Designing an antibody against a PTS family porter

The surface this antibody covers is a patch of loops flanked by strands and helices, where hydrophobic side chains lie among a histidine, arginines and a pair of aspartates. It belongs to a PTS family porter from the Terrabacteria group.

The target sequence, possibly one domain of the protein: MKRVEHILAALGGVDNVVSIEPCVTRLRCQVRNCEQVDEQALRRAGVHGVTVQGQSVQVIVGPDADLLASDLEDLWGEDHET

The starting antibody Fv: VH: QVQLQESGPGLVKPSETLSLTCTVSGFSVSSYALHWVRQAPGKGLEWLGVITSSGRTYYNTPFTSRLTISVDTSKNQFSLKLSSVTAADTAVYYCARLSSYDDDHWGQGTLVTVSS VL: EIVLTQSPDFQSVTPKEKVTITCRASQSVYDLLHWYQQKPDQSPKLLIKHASTLVSGIPSRFSGSGSGTDFTLTINSLEAEDAATYYCQQQADFPFTFGQGTKLEIK

All structures and binding effects here are computed predictions, plausible guesses that have not been measured. Antibody residues are marked HC (heavy chain) or LC (light chain) and numbered sequentially along each chain; residues with no chain label are the target's. Each round edits the best design so far, called the reference.

Q: Round 1 makes HC Y32I in CDR-H1, where HC Tyr32 only grazes the target's Asp64. Is the variant predicted to bind more strongly than the reference?

A: No, more weakly, and the edit is dropped. The variant has no reliably modelled pose, and so faint an original contact does not explain the loss.

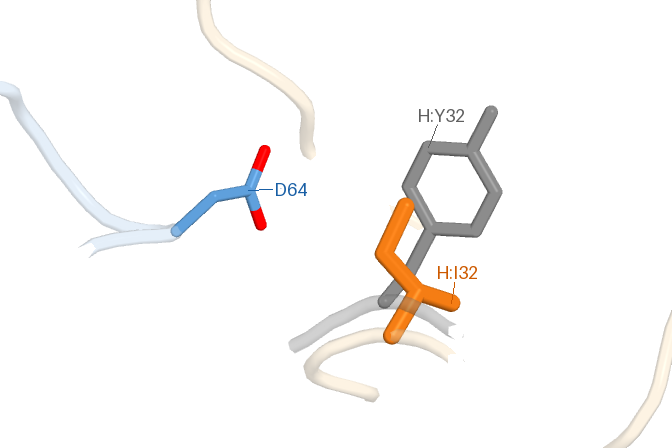
HC Y32I beside target Asp64, with the old side chain in gray, the new one in orange and the target in blue. Dashes in these pictures mark polar contacts in a single prediction; the text goes by what most predictions agree on, which may be fewer bonds.

Q: Round 2 makes LC D93Y in CDR-L3, where LC Asp93 brushes Val24 and Thr25. Does predicted binding go down?

A: Yes, steeply, so the aspartate stays. The new contacts are uncertain. A bulky ring may disturb the loop, whose neighboring LC Ala92 and LC Phe94 both engage Thr25.

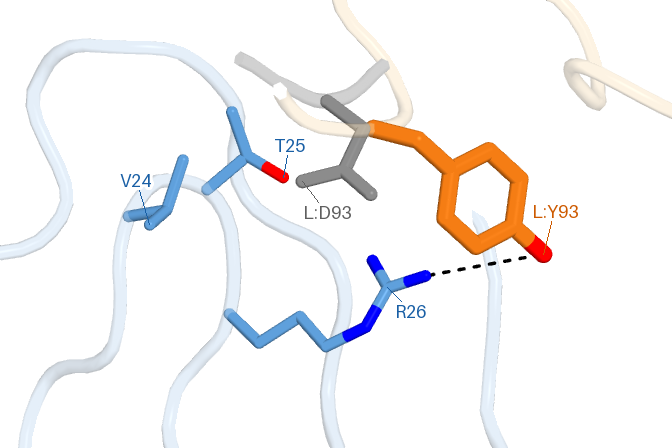
LC D93Y with target Val24, Thr25 and Arg26.

Q: HC Ser100, in CDR-H3, hydrogen bonds to the backbone of Val61 and rests against Pro63. What happens to binding with HC S100Y in round 3?

A: It is predicted to become far weaker, and the serine is kept. No dependable pose emerges, but tyrosine is probably too large for a spot so close to the target's backbone.

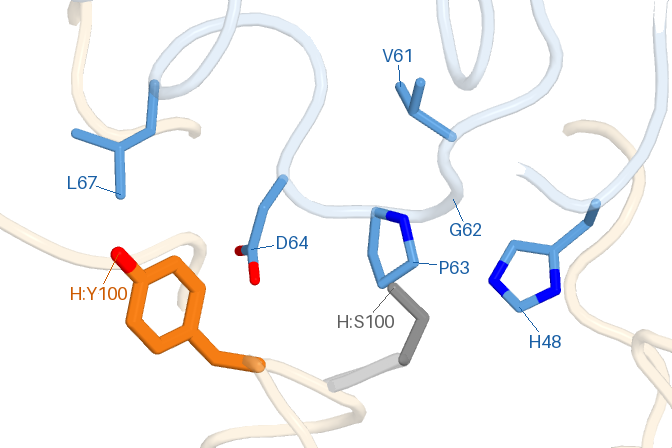
HC S100Y laid onto the earlier design's pose, with target His48, Val61, Pro63 and Asp64.

Q: Round 4 makes HC S53N in CDR-H2, where HC Ser53 hydrogen bonds to the backbone of Leu67. Is this expected to be a stronger binder than the reference?

A: Yes, stronger, and it becomes the reference. HC Asn53 keeps the hydrogen bond and also lies against Asp66 and Leu67, while the backbone of HC Ser100 gains a bond to Asp64. The longer amide seems to fill more space while doing the same polar job.

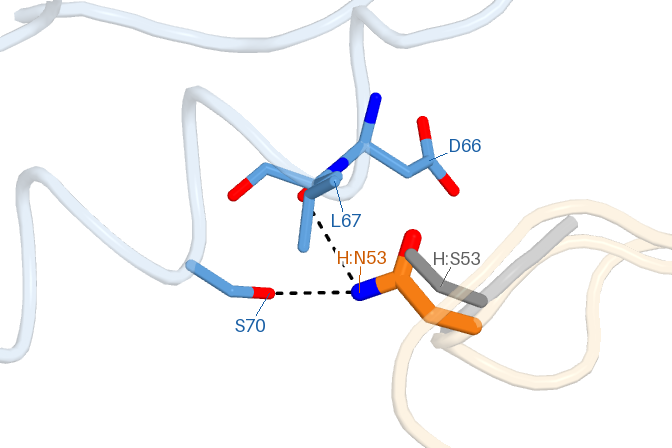
HC S53N with target Asp66, Leu67 and Ser70.

Q: Round 5 makes HC T52V + HC S100E. HC Thr52, in CDR-H2, touches and hydrogen bonds to Asp66; HC Ser100 bonds to Val61 and Asp64. Does modelled binding fall?

A: Yes, it falls, and neither edit is kept. HC Val52 still touches Asp66 but has no hydroxyl to bond with it. HC Glu100 trades the Val61 bond for packing and a hydrogen bond with His48. Losing the Asp66 bond may be the cost, though the two effects cannot be separated.

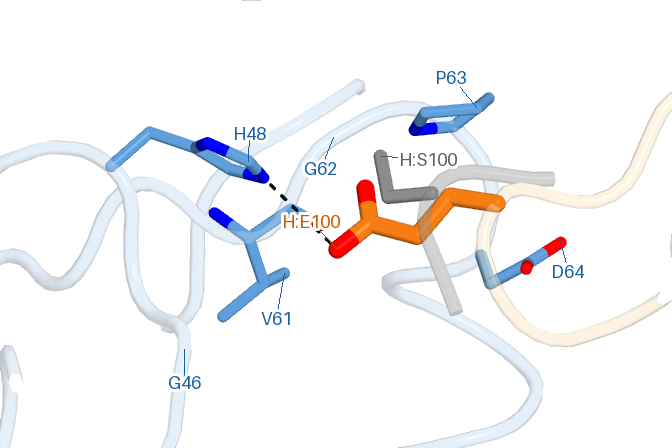
HC S100E with target His48, Val61, Pro63 and Asp64.

Q: HC Asn53 sits against Asp66 and Leu67, and HC Ser99, in CDR-H3, hydrogen bonds to Asp64. What happens if round 6 goes with HC N53K + HC S99E?

A: Predicted binding gets much weaker, and both edits are discarded. The complex cannot be modelled with confidence. Glutamate beside Asp64 could bring charge repulsion, and lysine could lose the amide's fit; either might be responsible.

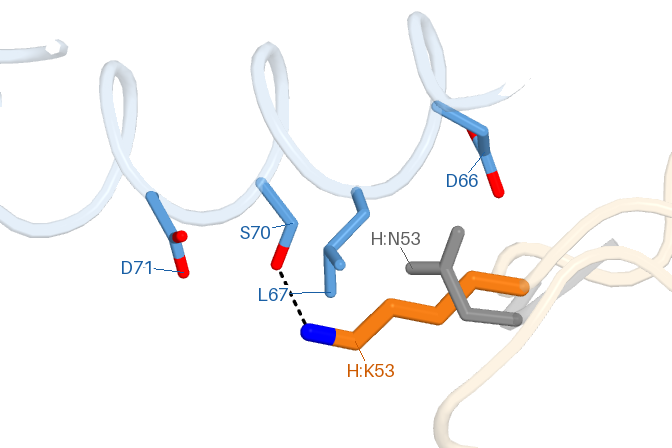
HC N53K with target Asp66, Leu67, Ser70 and Asp71.

Q: Round 7 makes HC S99N alone, replacing the serine that bonds to Asp64. Is the variant predicted to bind more tightly?

A: No, less tightly, so the reference stands. HC Asn99 only skims Pro63 and Asp64, and the backbone of HC Ser100 loses its Asp64 bond too, although HC Tyr101 gains one to Arg3. A short hydroxyl apparently suits this spot better than an amide.

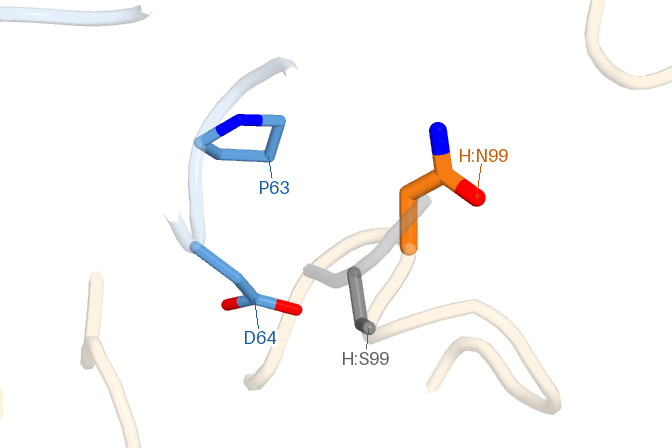
HC S99N with target Pro63 and Asp64.

Q: Round 8 makes HC T52I, replacing the threonine that touches and bonds to Asp66. Is binding expected to drop?

A: Yes, sharply, and the threonine stays. There is no trustworthy pose to inspect, but isoleucine, like valine, cannot offer the carboxylate a side-chain hydrogen bond, and its extra bulk may add crowding.

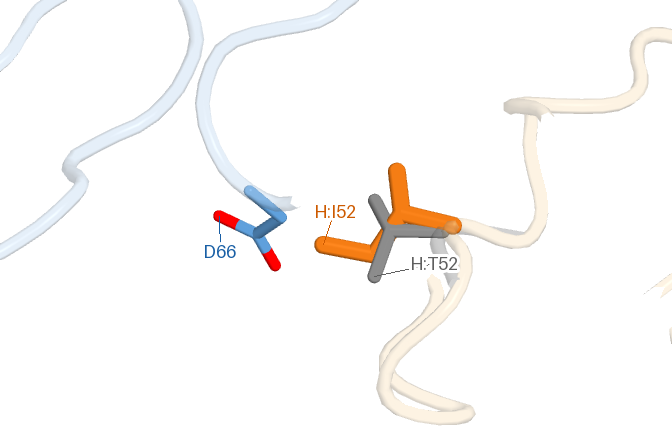
HC T52I with target Asp66.

Q: LC Leu32, in CDR-L1, lies against His48 and Gly62. What does LC L32Y do to binding in round 9?

A: Very little; the prediction is roughly unchanged, and the leucine is retained. LC Tyr32 bonds to the backbones of His48 and Ile60 and touches Val61. LC Asp31 gains a salt bridge with Arg43 and swaps its His48 bond for one between backbones, while LC Gln91 loses contact with Pro63. The gains and losses may simply cancel.

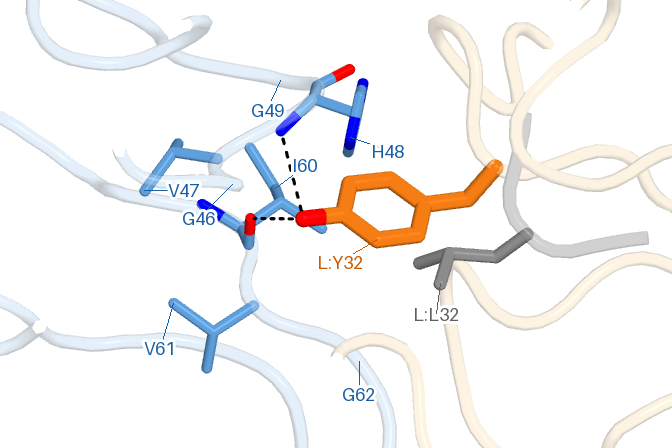
LC L32Y with target His48, Ile60, Val61 and Gly62.

Q: Round 10 makes HC N53S + LC V55E. HC Asn53 contacts Asp66 and Leu67, while LC Val55, in CDR-L2, has no lasting contact with the target. Is the pair predicted to bind more strongly than the reference?

A: No, more weakly, and it is set aside. HC Ser53 keeps the Leu67 backbone bond but loses the packing, and LC Glu55 makes no consistent contact. Round 4 suggests the return to serine is the cause, though the glutamate may contribute.

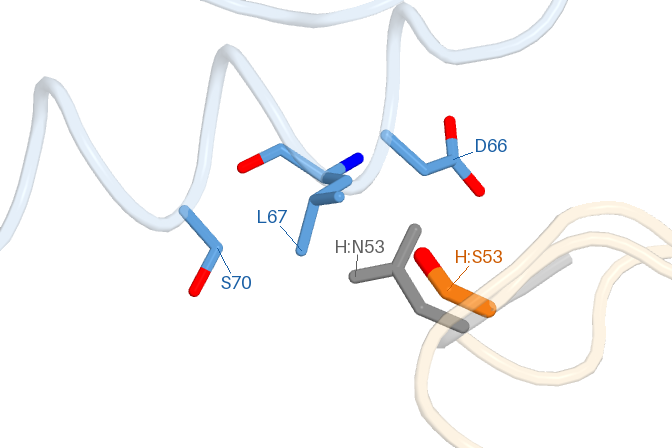
HC N53S with target Asp66, Leu67 and Ser70.

Q: Round 11 makes HC T52H + LC H50L. HC Thr52 bonds to Asp66, and LC His50, in CDR-L2, leans on the target's His48. Does computed binding go down?

A: Yes, a long way, so neither edit carries forward. The pose is unresolved. A ring may fit poorly in place of the threonine, consistent with the other replacements there, but the LC edit could also hurt.

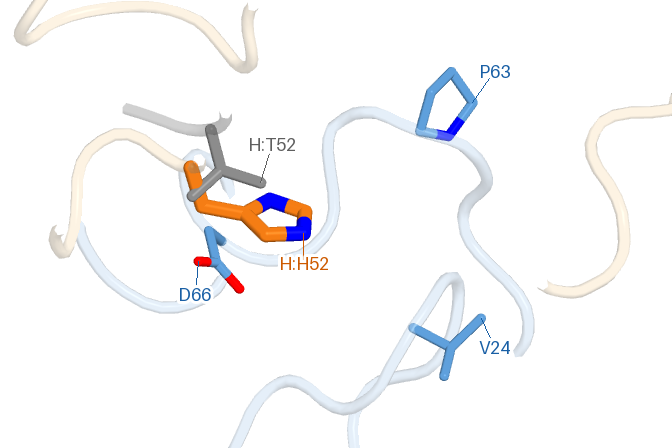
HC T52H with target Val24, Pro63 and Asp66.

Q: HC Ser100 bonds to Val61 and Asp64, and LC Phe96, in CDR-L3, covers Thr25 and Pro63. What happens with HC S100D + LC F96M in round 12?

A: Predicted binding improves, and both edits enter the reference. HC Asp100 gives up the Val61 bond but forms a salt bridge with Arg3, touches and hydrogen bonds to His48, and keeps its backbone bond to Asp64. LC Met96 touches Pro63, and LC Phe94 gains packing against Thr25 and Pro63. A short acid plausibly suits the nearby arginine and histidine, and flexible methionine may let the loop settle, but neither edit can be credited alone.

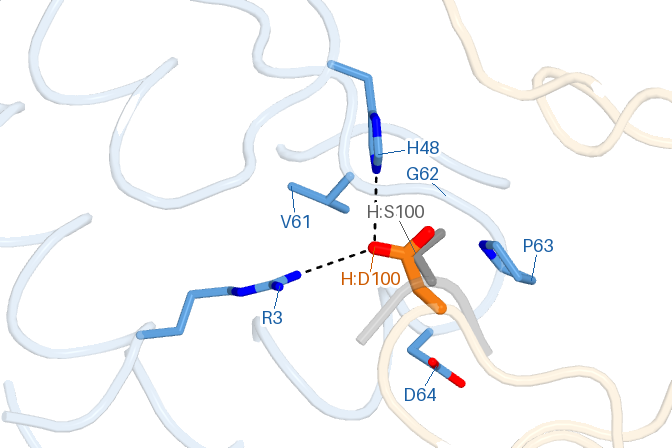
HC S100D with target Arg3, His48, Val61 and Asp64.

Q: Round 13 makes HC Y101W in CDR-H3, where HC Tyr101 now rests against Arg3, Asp64 and Leu68. Is the variant expected to be a stronger binder?

A: No, about equivalent, so the tyrosine remains. HC Trp101 lies against Asp64 and Leu67, apparently exchanging one set of contacts for another of similar worth.

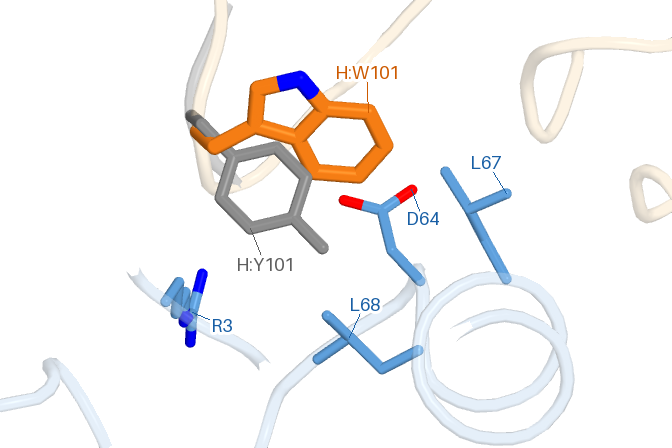
HC Y101W with target Arg3, Asp64, Leu67 and Leu68.

Q: Round 14 makes HC S54Y + LC D31Y. HC Ser54, in CDR-H2, hydrogen bonds to Asp66, and LC Asp31, in CDR-L1, to His48. Does predicted binding decline?

A: Yes, it declines, and both edits are dropped. HC Tyr54 touches Asp66 and bonds to Glu73 and the backbone of Ser70, while LC Tyr31 hardly reaches His48. Both original hydrogen bonds vanish, which probably outweighs the new ones, though each edit's share is unknown.

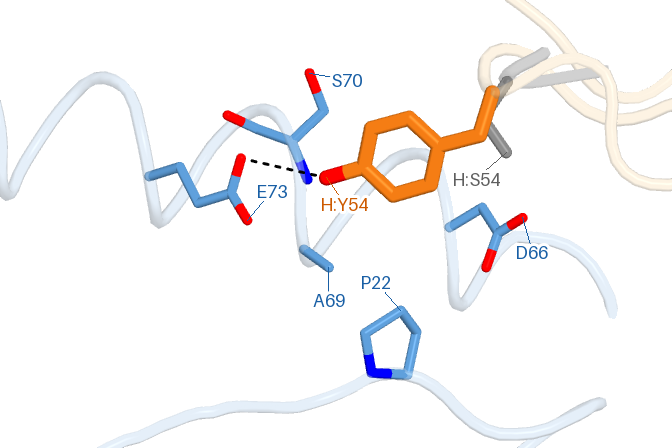
HC S54Y with target Asp66, Ser70 and Glu73.

Q: In the current reference, HC Tyr32 of CDR-H1 has no persistent target contact. What happens if round 15 goes with HC Y32I?

A: Modelled binding improves, and the edit joins the reference. HC Ile32 only grazes Asp64 and Leu67, so contacts do not explain the gain. The same edit is unfavorable in round 1, which suggests that its effect depends on the edits adopted since.

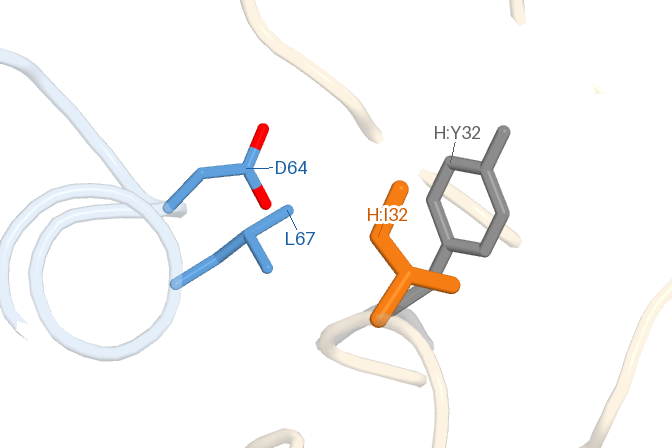
HC Y32I with target Asp64 and Leu67.

Q: Round 16 makes LC F94Y in CDR-L3, where LC Phe94 nestles against Val24, Thr25 and Pro63. Is the variant predicted to bind more strongly than the reference?

A: No, far more weakly, and the phenylalanine stays. LC Tyr94 still meets Val24 and Thr25 but loses Pro63. The added hydroxyl may be hard to accommodate in this largely nonpolar spot, shifting the ring.

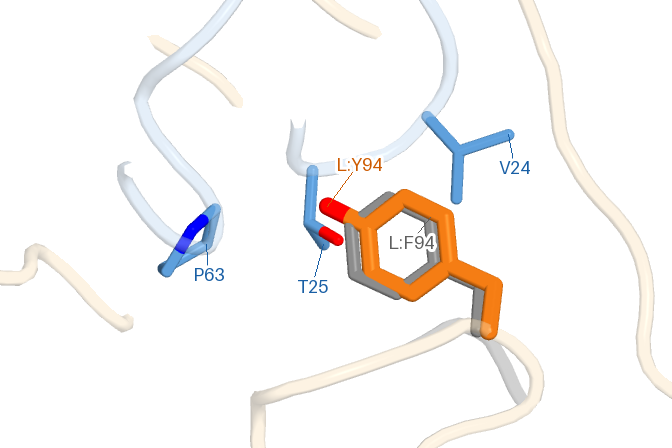
LC F94Y with target Val24, Thr25 and Pro63.

The best design overall is the reference from round 15, carrying HC Y32I + HC S53N + HC S100D + LC F96M. It is predicted to bind far better than the start, and its interface is modelled with confidence.

Its sequence: VH: QVQLQESGPGLVKPSETLSLTCTVSGFSVSSIALHWVRQAPGKGLEWLGVITNSGRTYYNTPFTSRLTISVDTSKNQFSLKLSSVTAADTAVYYCARLSDYDDDHWGQGTLVTVSS VL: EIVLTQSPDFQSVTPKEKVTITCRASQSVYDLLHWYQQKPDQSPKLLIKHASTLVSGIPSRFSGSGSGTDFTLTINSLEAEDAATYYCQQQADFPMTFGQGTKLEIK

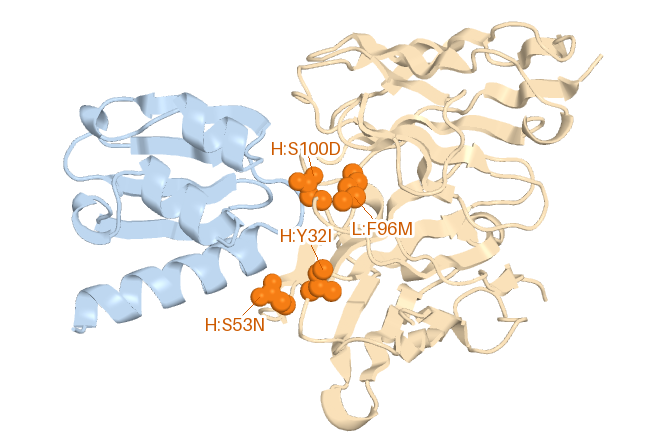
The whole final complex, with the target in pale blue, the antibody in pale orange and the side chains that differ from the start as orange spheres.

Q: What does this target want from a binder?

A: Around its aspartates, the predictions favor small hydrogen bond donors: HC Thr52 and HC Ser54 for Asp66, and HC Ser99 for Asp64. HC Arg56 adds a salt bridge to Asp66, and the amide of HC Asn53 combines packing with a bond to the Leu67 backbone.

Around His48, they favor the short acids HC Asp100 and LC Asp31, with packing from LC Tyr30, LC Leu32 and LC His50. The evidence for both acids comes from paired edits, and the final model lacks the salt bridge from HC Asp100 to Arg3, which HC Tyr101 engages instead. Over Val24, Thr25 and Pro63, they favor the nonpolar LC Phe94, flanked by LC Met96 and HC Tyr58.

The predictions argue against removing the hydroxyl of HC Thr52, lengthening HC Ser99, or putting tyrosine at HC 100, LC 93 or LC 94. Larger aromatics at LC 32 and HC 101 are tolerated without predicted gain, and isoleucine at HC 32 is favored only with the other adopted edits in place.